Target, the Veg protein from Bacillota (possibly one domain of it): MANNIVNIRQELSEQVGKEVKLTAYESRNRVVEHTGVLSNTYPSIFVIDLDSERDSVDRVSYSYIDVLTGSVELKFN
Starting binder, a nanobody: QVQLQESGGGLVQAGGSLRLSCAASGNTDNIYAAGWYRQAPGKEREFVASIYWDGDIKYADSVKGRFTISRDNAKNTVYLQMNSLKPEDTAVYYCAVVQQEGYDEDNVYLYWGQGTQVTVSS

Folding the sequences together gives this model.
């Protein structure tokens, strides 16, 4: 993964519309895994639309800083 | 830009403890997050823990409940307290910080220290 925000944002912008698996290391020793579609890249954050037939949560967002620190990991098909 | 110096590594028996320190010097303005990472021989570098300047703390599954990240703003230092150490924790441990260089919001980079060896014997 890239070593700065500009490269991360550029790489993700090229993947908009694609299915992604996201792993996030959260507070309180929680690990969350999401599968969905990368729907938008904004200057500071990106958005994943979740496949949530059973769930009220339709989307999540994360910062590019979370990708830099490695606390969020992304895997595209 | 920031300069980082790790210390506190060494040889310890399984079940033991070590405390790693990461001292920041030079330009320490606009640091948004710090983290600890490790690389065992023949493996990719992996995330261990991160601490954000807003107070958020995150850990990898492999270290939860055993490692504690903290910081001391007065000393510009980030710590990793490692308890209940196992042989699989053997690695070079690196600290890193996320820093904005200057006033350009796009100039945000990850800066690395040189690493400190931790060896856990059985």
């Amino acid at each position: 993964m890239a070593n700065n925000i500009v490269n991360i944002r550029q790489e993700l912008s090229e993947q908009v519309g694609k299915e992604v698996k996201l792993t996030a290391y959260e507070s309180r020793n929680r690990v969350v895994e999401h599968t969905g579609v990368l729907s938008n890249t904004y200057p500071s954050i990106f958005v994943i639309d979740l496949d949530s037939e059973r769930d009220s949560v339709d989307r999540v967002s994360y910062s590019y800083i979370d990708v830099l620190t490695g606390s969020v990991e992304l895997k595209f098909n | 830009q920031v300069q980082l110096q790790e210390s506190g590594g060494g040889l310890v028996q399984a079940g033991g403890s070590l405390r790693l320190s990461c001292a920041a010097s030079g330009n320490t303005d606009n640091i948004y997050a710090a983290g600890w990472y490790r690389q065992a021989p023949g493996k990719e570098r992996e995330f261990v823990a991160s601490i954000y300047w807003d107070g958020d703390i995150k850990y990898a599954d492999s270290v939860k409940g055993r490692f504690t990240i903290s910081r001391d703003n007065a000393k510009n230092t980030v710590y990793l307290q490692m308890n209940s150490l196992k042989p699989e924790d053997t690695a070079v441990y690196y600290c890193a910080v996320v820093q904005q260089e200057g006033y350009d919001e796009d100039n945000v980079y990850l800066y690395w220290g040189q690493g400190t060896q931790v060896t856990v014997s059985s």

Residue numbers simply count along each chain. Every structure and every outcome here is computed; no assay has tested any of it.

The site on the target mixes two characters. Helix residues I5, V6, I65 and L68 offer a greasy surface, with the positive R9 close by. Around D66, T69, S71, Y25 and E26 the surface is more polar and partly acidic. In the starting model, the binder's CDR3 lies mostly along the greasy part and its CDR2 over the polar part, while framework residues Y37, F47 and K64 add contacts at T69, around S71 and at N29.

## Mutant 1: positions 52 and 58

Q: Two swaps fall in CDR2: Y to R at position 52 and K to M at position 58. How does this mutant compare with the starting design?

A: It is far less likely to bind, by the model, so the start remains the current lead. Y52 rests against the target's I65 and T69 and hydrogen-bonds to D66, T69 and S71; K58 forms a salt bridge with D66 and touches Y25 and S71. Neither new side chain finds a settled position. Losing K58's positive charge beside an acid may contribute, but the two swaps can't be separated.

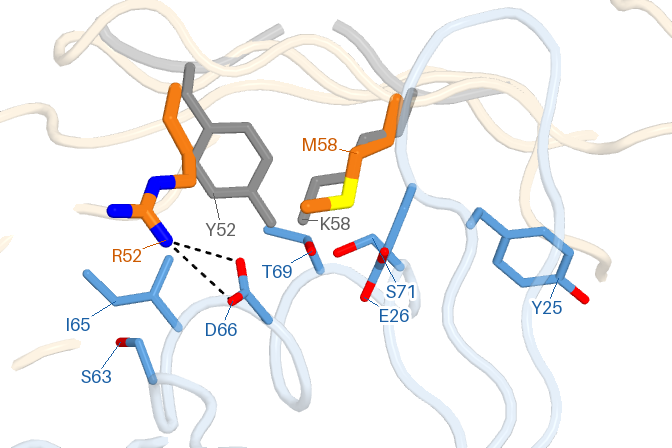
Y to R at position 52 and K to M at position 58, near target residues Y25, D66, T69 and S71; old side chains are gray, new ones orange, target residues blue. In every panel, a dashed line is a polar contact in that particular model; the discussion ignores those that don't recur across predictions.

## Mutant 2: position 56

Q: D to W at position 56 puts a large aromatic ring in CDR2 where a small acid was. Does it change the prediction?

A: Yes: the mutant is predicted far less likely to bind, and the start still leads. D56 has no steady contact with the target, so no lost partner explains the drop. The model can't place W56 with confidence either. The ring's sheer size may be the trouble.

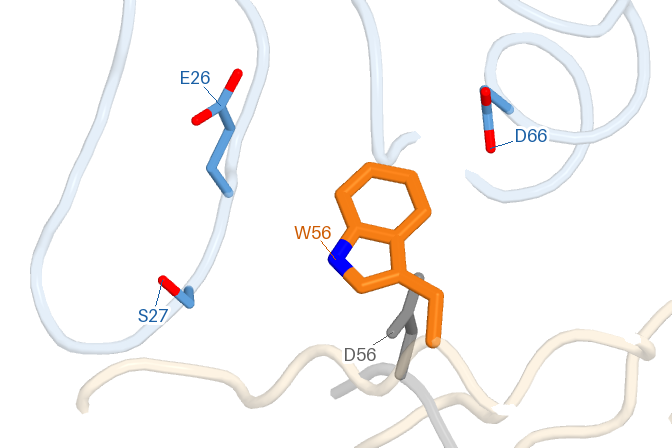
D to W at position 56, with target residues E26, S27 and D66.

## Mutant 3: positions 53 and 108

Q: W to S at position 53 in CDR2 comes together with V to I at position 108 in CDR3. Where does this mutant land?

A: By the model it is more likely to bind, and it becomes the current lead. Position 53 has no steady target contact before or after. I108 does what V108 did, lying against the target's I5 and pairing with it backbone to backbone. Nearby, the binder's L110 now also touches N3. These contacts don't show which swap helps.

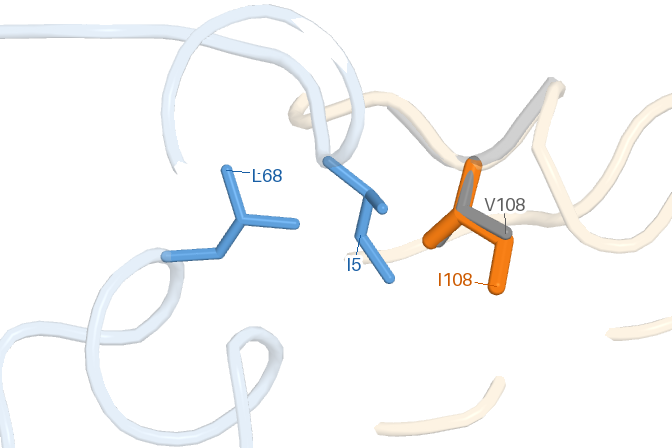
V to I at position 108, with target residues I5 and L68.

## Mutant 4: positions 106 and 110

Q: Two CDR3 residues both become asparagine: D to N at position 106 and L to N at position 110. Is the result more or less likely to bind?

A: Less likely, by a plain margin in the prediction; the lead stays. D106 touches the target's V6 and forms a salt bridge with R9. N106 keeps V6 but has only a hydrogen bond to R9. N110 keeps L110's backbone bond to N3 and its contact with L68, and its side chain adds a hydrogen bond to L68's backbone, yet it no longer rests against N3. Losing the negative charge facing R9 is one likely cost, though the pair is tested only together.

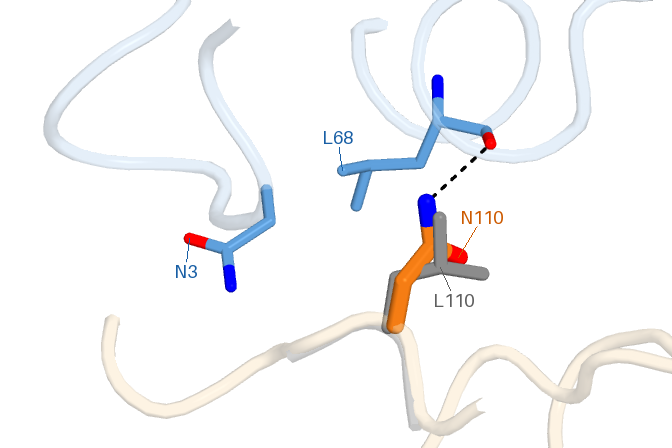
L to N at position 110, with target residues N3 and L68.

## Mutant 5: position 108

Q: Position 108 in CDR3 is tried alone, I to N. What does a polar side chain do here?

A: The model rates this mutant far less likely to bind, and the lead is unchanged. I108 sits against the target's I5 and shares a backbone hydrogen bond with it; for N108 no dependable placement emerges. A polar group probably suits this greasy spot poorly.

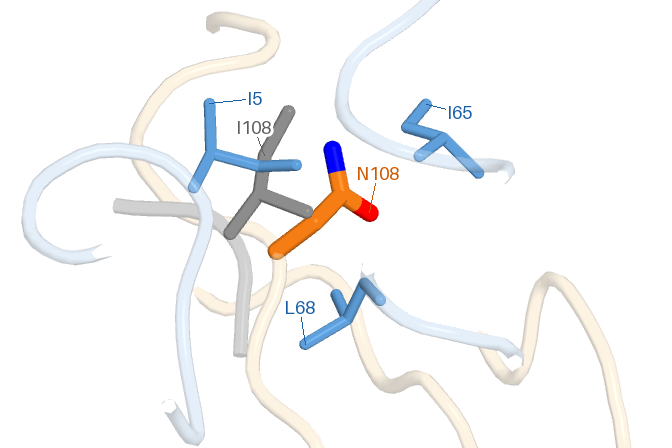
I to N at position 108, with target residues I5, I65 and L68.

## Mutant 6: positions 106 and 110

Q: The same CDR3 pair now takes bulkier side chains, D to K at position 106 and L to Y at position 110. How does the mutant fare?

A: Far less likely to bind, the model says, so the lead holds. D106's salt bridge with R9 and L110's contacts with N3 and L68 have no reliable replacement, since neither new residue is placed with confidence. K106 would bring a positive charge towards the positive R9, a plausible source of repulsion. What Y110 contributes is unknown.

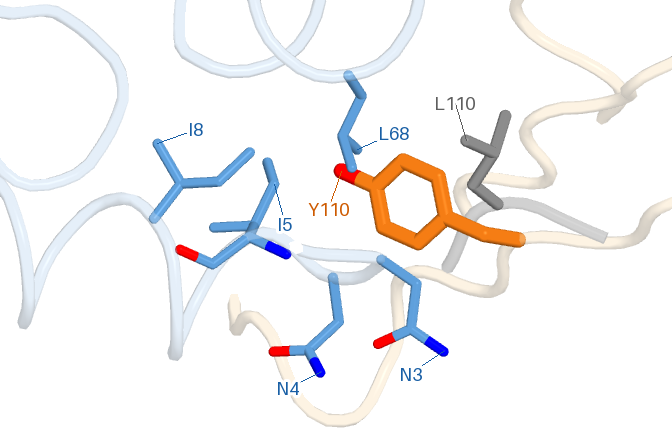
L to Y at position 110, laid onto the earlier design's pose, with target residues N3, N4, I5, I8 and L68.

## Mutant 7: position 108

Q: Position 108 returns with an aromatic residue, I to Y. Does the ring suit the spot?

A: Not by this prediction: the mutant is less likely to bind and the lead stands. Y108 touches both I5 and I65 on the target, but the backbone bond to I5 is gone. Elsewhere V98 gains T69 and E105 gains a hydrogen bond to S44, while F47 loses S71 and Y52 loses its bond to D66. The larger, more polar side chain may disturb its surroundings more than its extra contact repays.

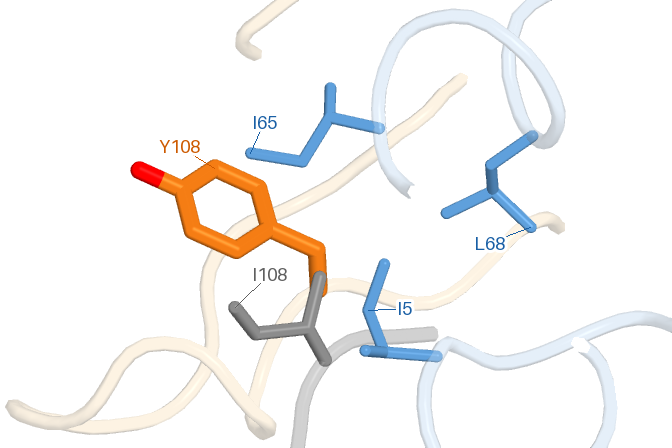
I to Y at position 108, with target residues I5, I65 and L68.

## Mutant 8: positions 52 and 106

Q: Y to I at position 52 in CDR2 joins D to E at position 106 in CDR3, which keeps the negative charge. What follows?

A: The mutant is much less likely to bind, by the model, and the lead remains. Y52 hydrogen-bonds to the target's D66, T69 and S71, and isoleucine's side chain can't form hydrogen bonds at all. That may explain part of the drop. Neither I52 nor E106 is modelled in a firm position, so the longer acid can't be judged separately.

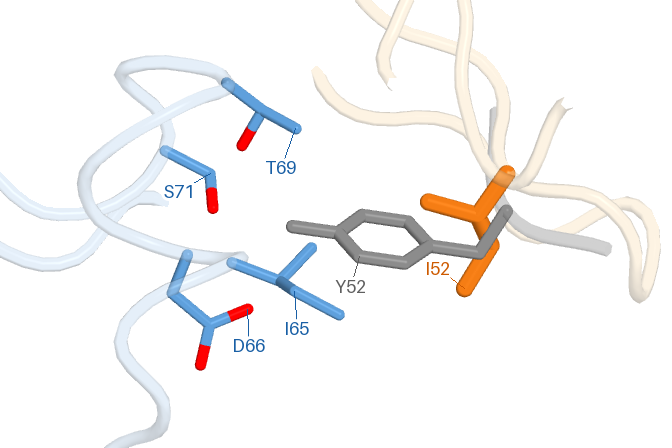
Y to I at position 52, with target residues I65, D66, T69 and S71.

## Mutant 9: positions 109 and 110

Q: Two neighbours in CDR3 turn more polar, Y to N at position 109 and L to H at position 110. Better or worse than the lead?

A: Far worse: binding is predicted to be much less likely, and the lead is kept. Y109 rests on the target's N4, and L110 touches N3 and L68 while its backbone bonds to N3. The modelled mutant offers no trustworthy position for either replacement. Trading away leucine's greasy surface near L68 may hurt, but the swaps come as a pair.

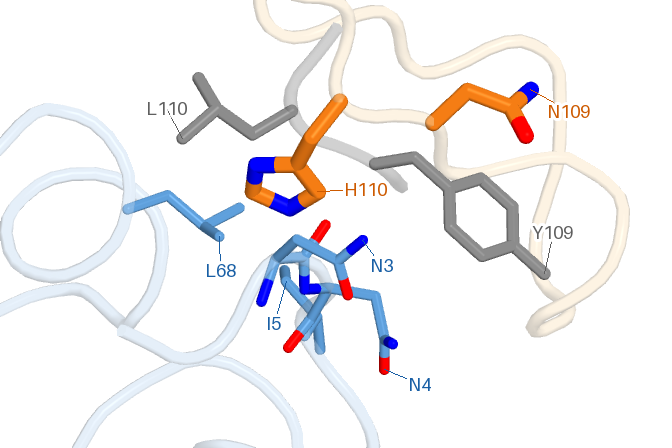
Y to N at position 109 and L to H at position 110, laid onto the earlier design's pose, with target residues N3, N4, I5 and L68.

## Mutant 10: position 58

Q: At position 58 in CDR2, K to R exchanges one positive side chain for a larger one. Does that matter?

A: It does: the mutant is more likely to bind, by the model, and becomes the current lead. K58 touches the target's Y25 and forms a salt bridge with D66. R58 gives up that salt bridge, keeps Y25, and adds contact with E26 and a hydrogen bond to S71. Arginine's larger, still positive group probably suits this polar, acidic patch.

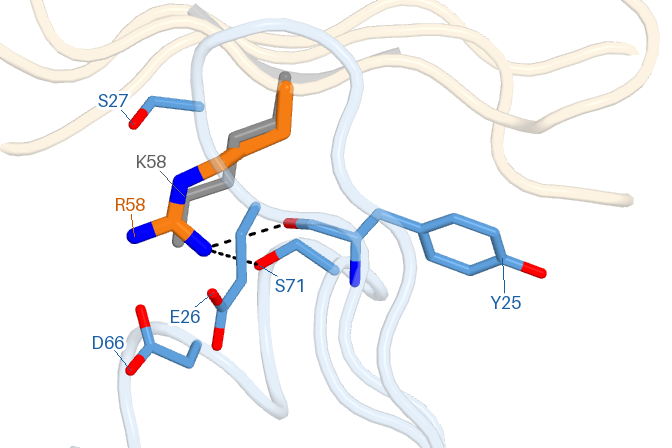
K to R at position 58, with target residues Y25, E26, S27, D66 and S71.

## Mutant 11: positions 32 and 57

Q: Two side chains shrink: Y to L at position 32 in CDR1 and I to A at position 57 in CDR2. How does the model rank the result?

A: As more likely to bind, making this mutant the current lead. The direct contacts actually thin out: L32 only grazes I65, where Y32 rested firmly, and A57 skims E26 and S27 much as I57 did. Around them, S50 gains a hydrogen bond to S71, I108 reaches I65, and R58 loses its bond to S71. The smaller side chains may let their neighbours settle better, but which swap matters is unresolved.

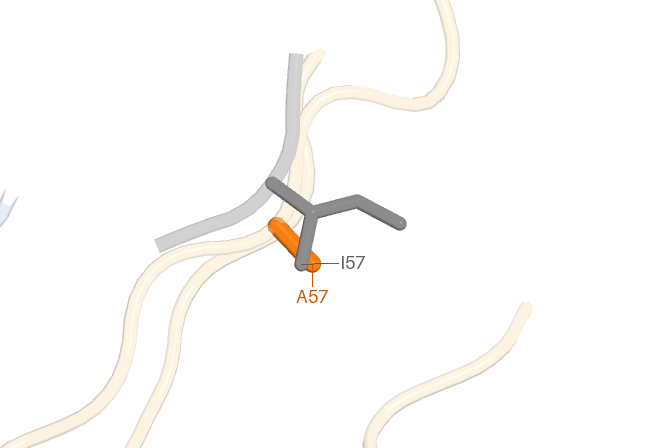
I to A at position 57; no target residue is close enough to be drawn.

## Mutant 12: positions 52 and 58

Q: CDR2 changes twice, Y to K at position 52 and R to Y at position 58. Can the two residues trade roles, one charged and one aromatic?

A: The prediction says no: this mutant is far less likely to bind, and the lead stays. K52 forms a salt bridge with D66 but loses Y52's contacts with T69 and S71. Y58 touches Y25, E26, S27 and S71, yet lacks R58's hydrogen bond to Y25's backbone. S50 also loses S71, while L110 gains L68. One salt bridge apparently doesn't replace Y52's several polar contacts, though the shares of the two swaps are unknown.

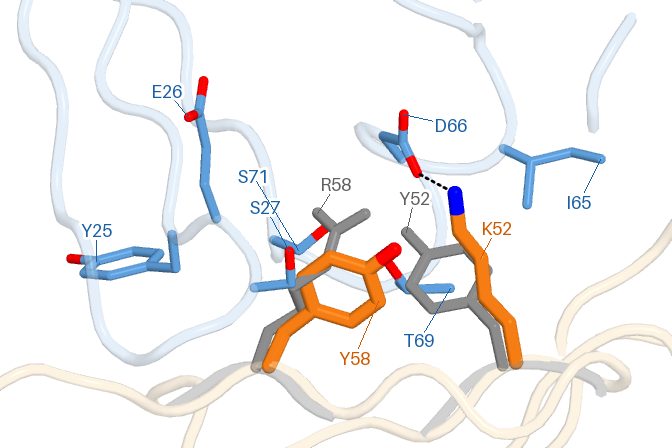
Y to K at position 52 and R to Y at position 58, with target residues Y25, E26, D66, T69 and S71.

## Mutant 13: positions 58 and 108

Q: R to H at position 58 in CDR2 is paired with I to F at position 108 in CDR3. What does the model make of them?

A: It finds the mutant far less likely to bind, so the lead holds. On paper little is lost: H58 keeps the bond to Y25's backbone and the contacts with Y25 and E26, and F108 keeps both I5 and I65. D61 even gains V31, and L110 gains L68. The contacts don't explain this result.

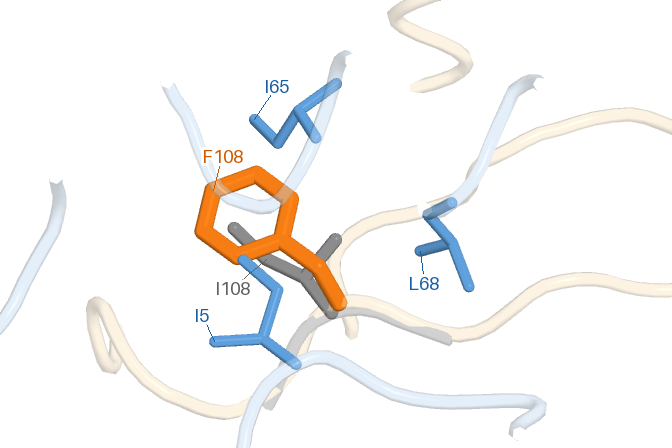
I to F at position 108, with target residues I5, I65 and L68.

## Mutant 14: positions 50 and 108

Q: S to I at position 50 in CDR2 comes with I to E at position 108 in CDR3. One spot turns greasy, the other acidic; with what effect?

A: Binding becomes far less likely in the prediction, and the lead is unchanged. I50 rests on T69 but loses the hydrogen bond S50 made to S71. E108 keeps its backbone bond and contact with I5 but leaves I65. R58 loses Y25's backbone, while L32 and Y52 gain I65 and L110 gains L68. A charged side chain on a greasy surface is a likely cost, not an isolated one.

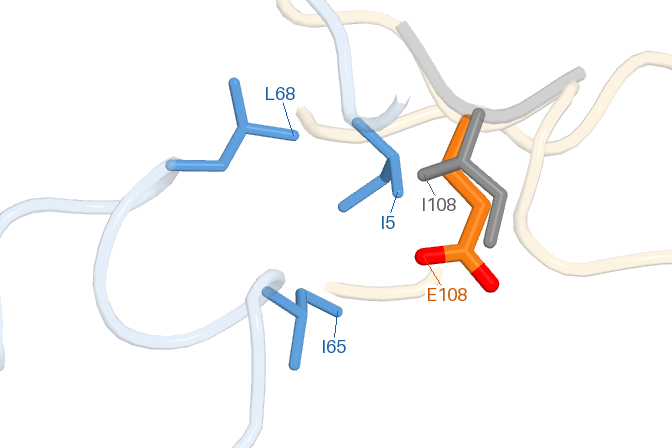
I to E at position 108, with target residues I5, I65 and L68.

## Mutant 15: positions 52 and 58

Q: Both CDR2 positions change again, Y to S at position 52 and R to E at position 58. Where does that leave the design?

A: Far less likely to bind, by the model; the lead remains. Y52's contacts with D66, T69 and S71 and R58's with Y25 and E26 give way to residues whose positions stay uncertain. E58 would place a negative charge near the target's acidic E26 and D66, so repulsion is plausible. S52's part can't be told apart.

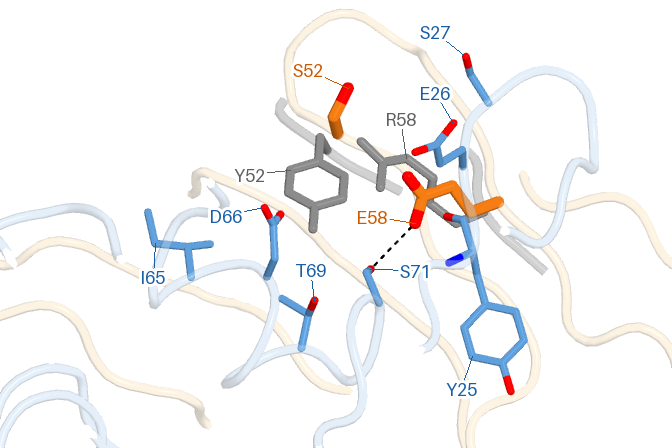
Y to S at position 52 and R to E at position 58, with target residues Y25, E26, D66, T69 and S71.

## Mutant 16: position 108

Q: I to V at position 108 trims the CDR3 side chain slightly. Is the difference noticeable?

A: Hardly: the mutant is about as likely to bind, by the model, and the lead is kept. V108 retains the backbone bond and the contact with I5 but drops I65, while D61 gains V31. Both side chains are greasy and compact, which probably makes them near equivalents here.

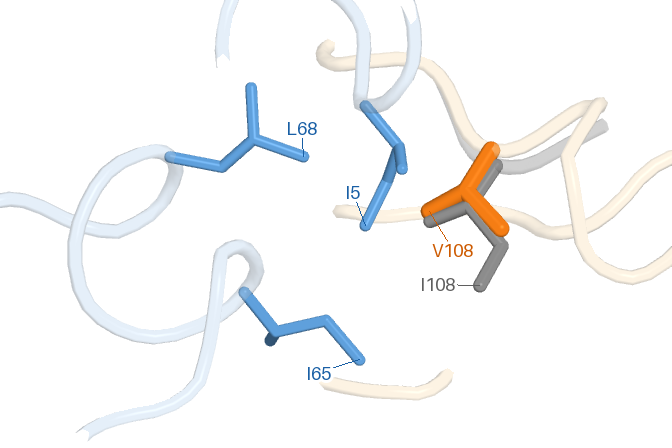
I to V at position 108, with target residues I5, I65 and L68.

## Mutant 17: positions 52 and 106

Q: Y to F at position 52 in CDR2 removes only a hydroxyl, while D to W at position 106 in CDR3 replaces an acid with a large ring. What is the outcome?

A: This mutant, too, is predicted far less likely to bind, and the lead stays. F52 merely skims I65, T69 and S71, without Y52's hydrogen bonds, and W106 only brushes V6 and R9, with no salt bridge. F47 loses S71. New contacts from D61 to V31, L110 to L68 and W112 to N3 don't offset this. The lost polar and charged bonds are the likely cause, in unknown proportion.

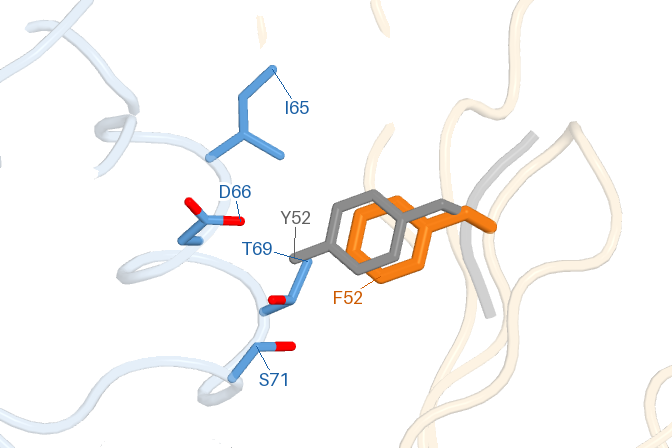
Y to F at position 52, with target residues I65, D66, T69 and S71.

## Mutant 18: positions 58 and 98

Q: R to K at position 58 in CDR2 joins V to T at position 98 in CDR3. Does the design tolerate the pair?

A: Poorly, by the model: binding is far less likely, and the lead holds. K58 keeps Y25 and E26 and regains a salt bridge with D66, but loses the bond to Y25's backbone. T98 only grazes L68, where V98 rested properly. S50 loses S71, while D61, E105 and L110 gain V31, S44 and L68. Threonine's added polarity may weaken the greasy contact, but the pair isn't separated.

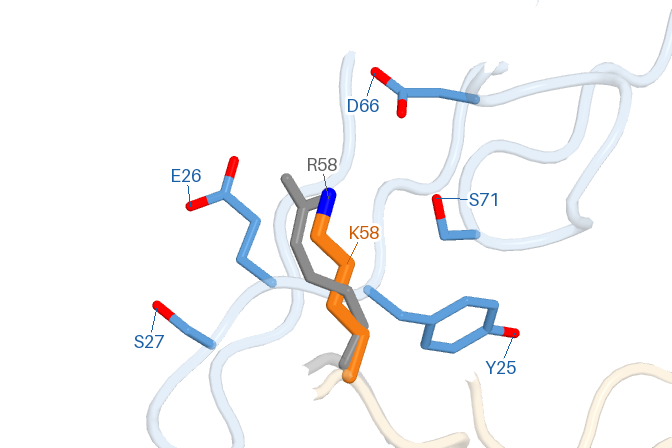
R to K at position 58, with target residues Y25, E26, S27, D66 and S71.

## Mutant 19: position 106

Q: D to G at position 106 strips the side chain from this CDR3 position. How much does it matter?

A: Plainly: the mutant is less likely to bind, by the model, and the lead is unchanged. G106 can't form the salt bridge with R9 and scarcely meets V6. I108 also loses I65, though D61 gains V31. With only one swap made, the loss of the negative charge is the natural suspect.

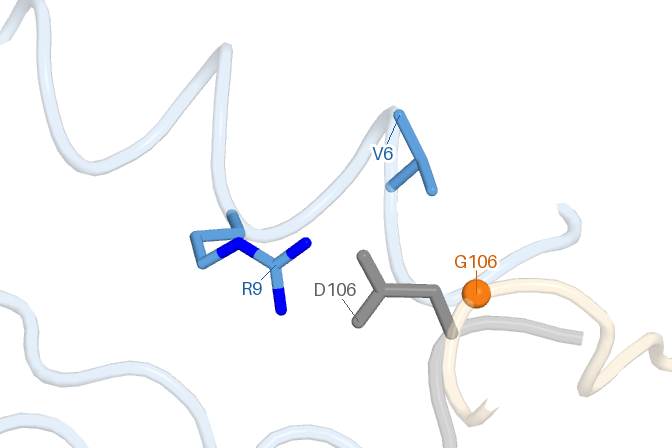
D to G at position 106, with target residues V6 and R9.

## The final design

The best design overall is mutant 11, which carries the swaps at positions 32, 53, 57, 58 and 108. The model rates it far more likely to bind than the start and is confident of its interface.

Final binder: QVQLQESGGGLVQAGGSLRLSCAASGNTDNILAAGWYRQAPGKEREFVASIYSDGDARYADSVKGRFTISRDNAKNTVYLQMNSLKPEDTAVYYCAVVQQEGYDEDNIYLYWGQGTQVTVSS

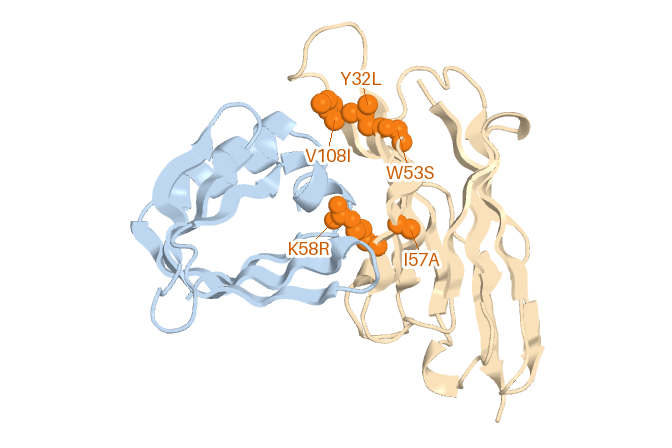
The whole final complex, target pale blue and binder pale orange, with the side chains that differ from the start as orange spheres.

## What this target wants from a binder

The predictions favor a positive side chain at position 58, beside Y25, E26 and D66. Arginine beats lysine when tested alone; methionine, tyrosine, histidine and glutamate all appear in much weaker mutants, but always with a second swap.

Position 108 wants a compact, greasy residue against I5. Isoleucine and valine are about equal, whereas asparagine and tyrosine do worse on their own. Phenylalanine and glutamate also look poor, though only in pairs.

Position 106 wants a negative charge facing R9. Glycine alone is worse, and no paired replacement succeeds; glutamate remains unresolved.

Tyrosine at position 52 appears valuable for its polar contacts with D66, T69 and S71. Five replacements fail badly, every one of them in a pair, so this lesson is strong but not isolated. Leucine at 110, valine at 98, tyrosine at 109 and serine at 50 deserve the same cautious respect.

Avoid a large ring at position 56, even though the residue there touches nothing steadily. Smaller side chains at 32, 53 and 57 are compatible with better predictions, but their separate effects are unknown. Finally, counting contacts isn't enough: some mutants keep most of theirs and still fall far behind.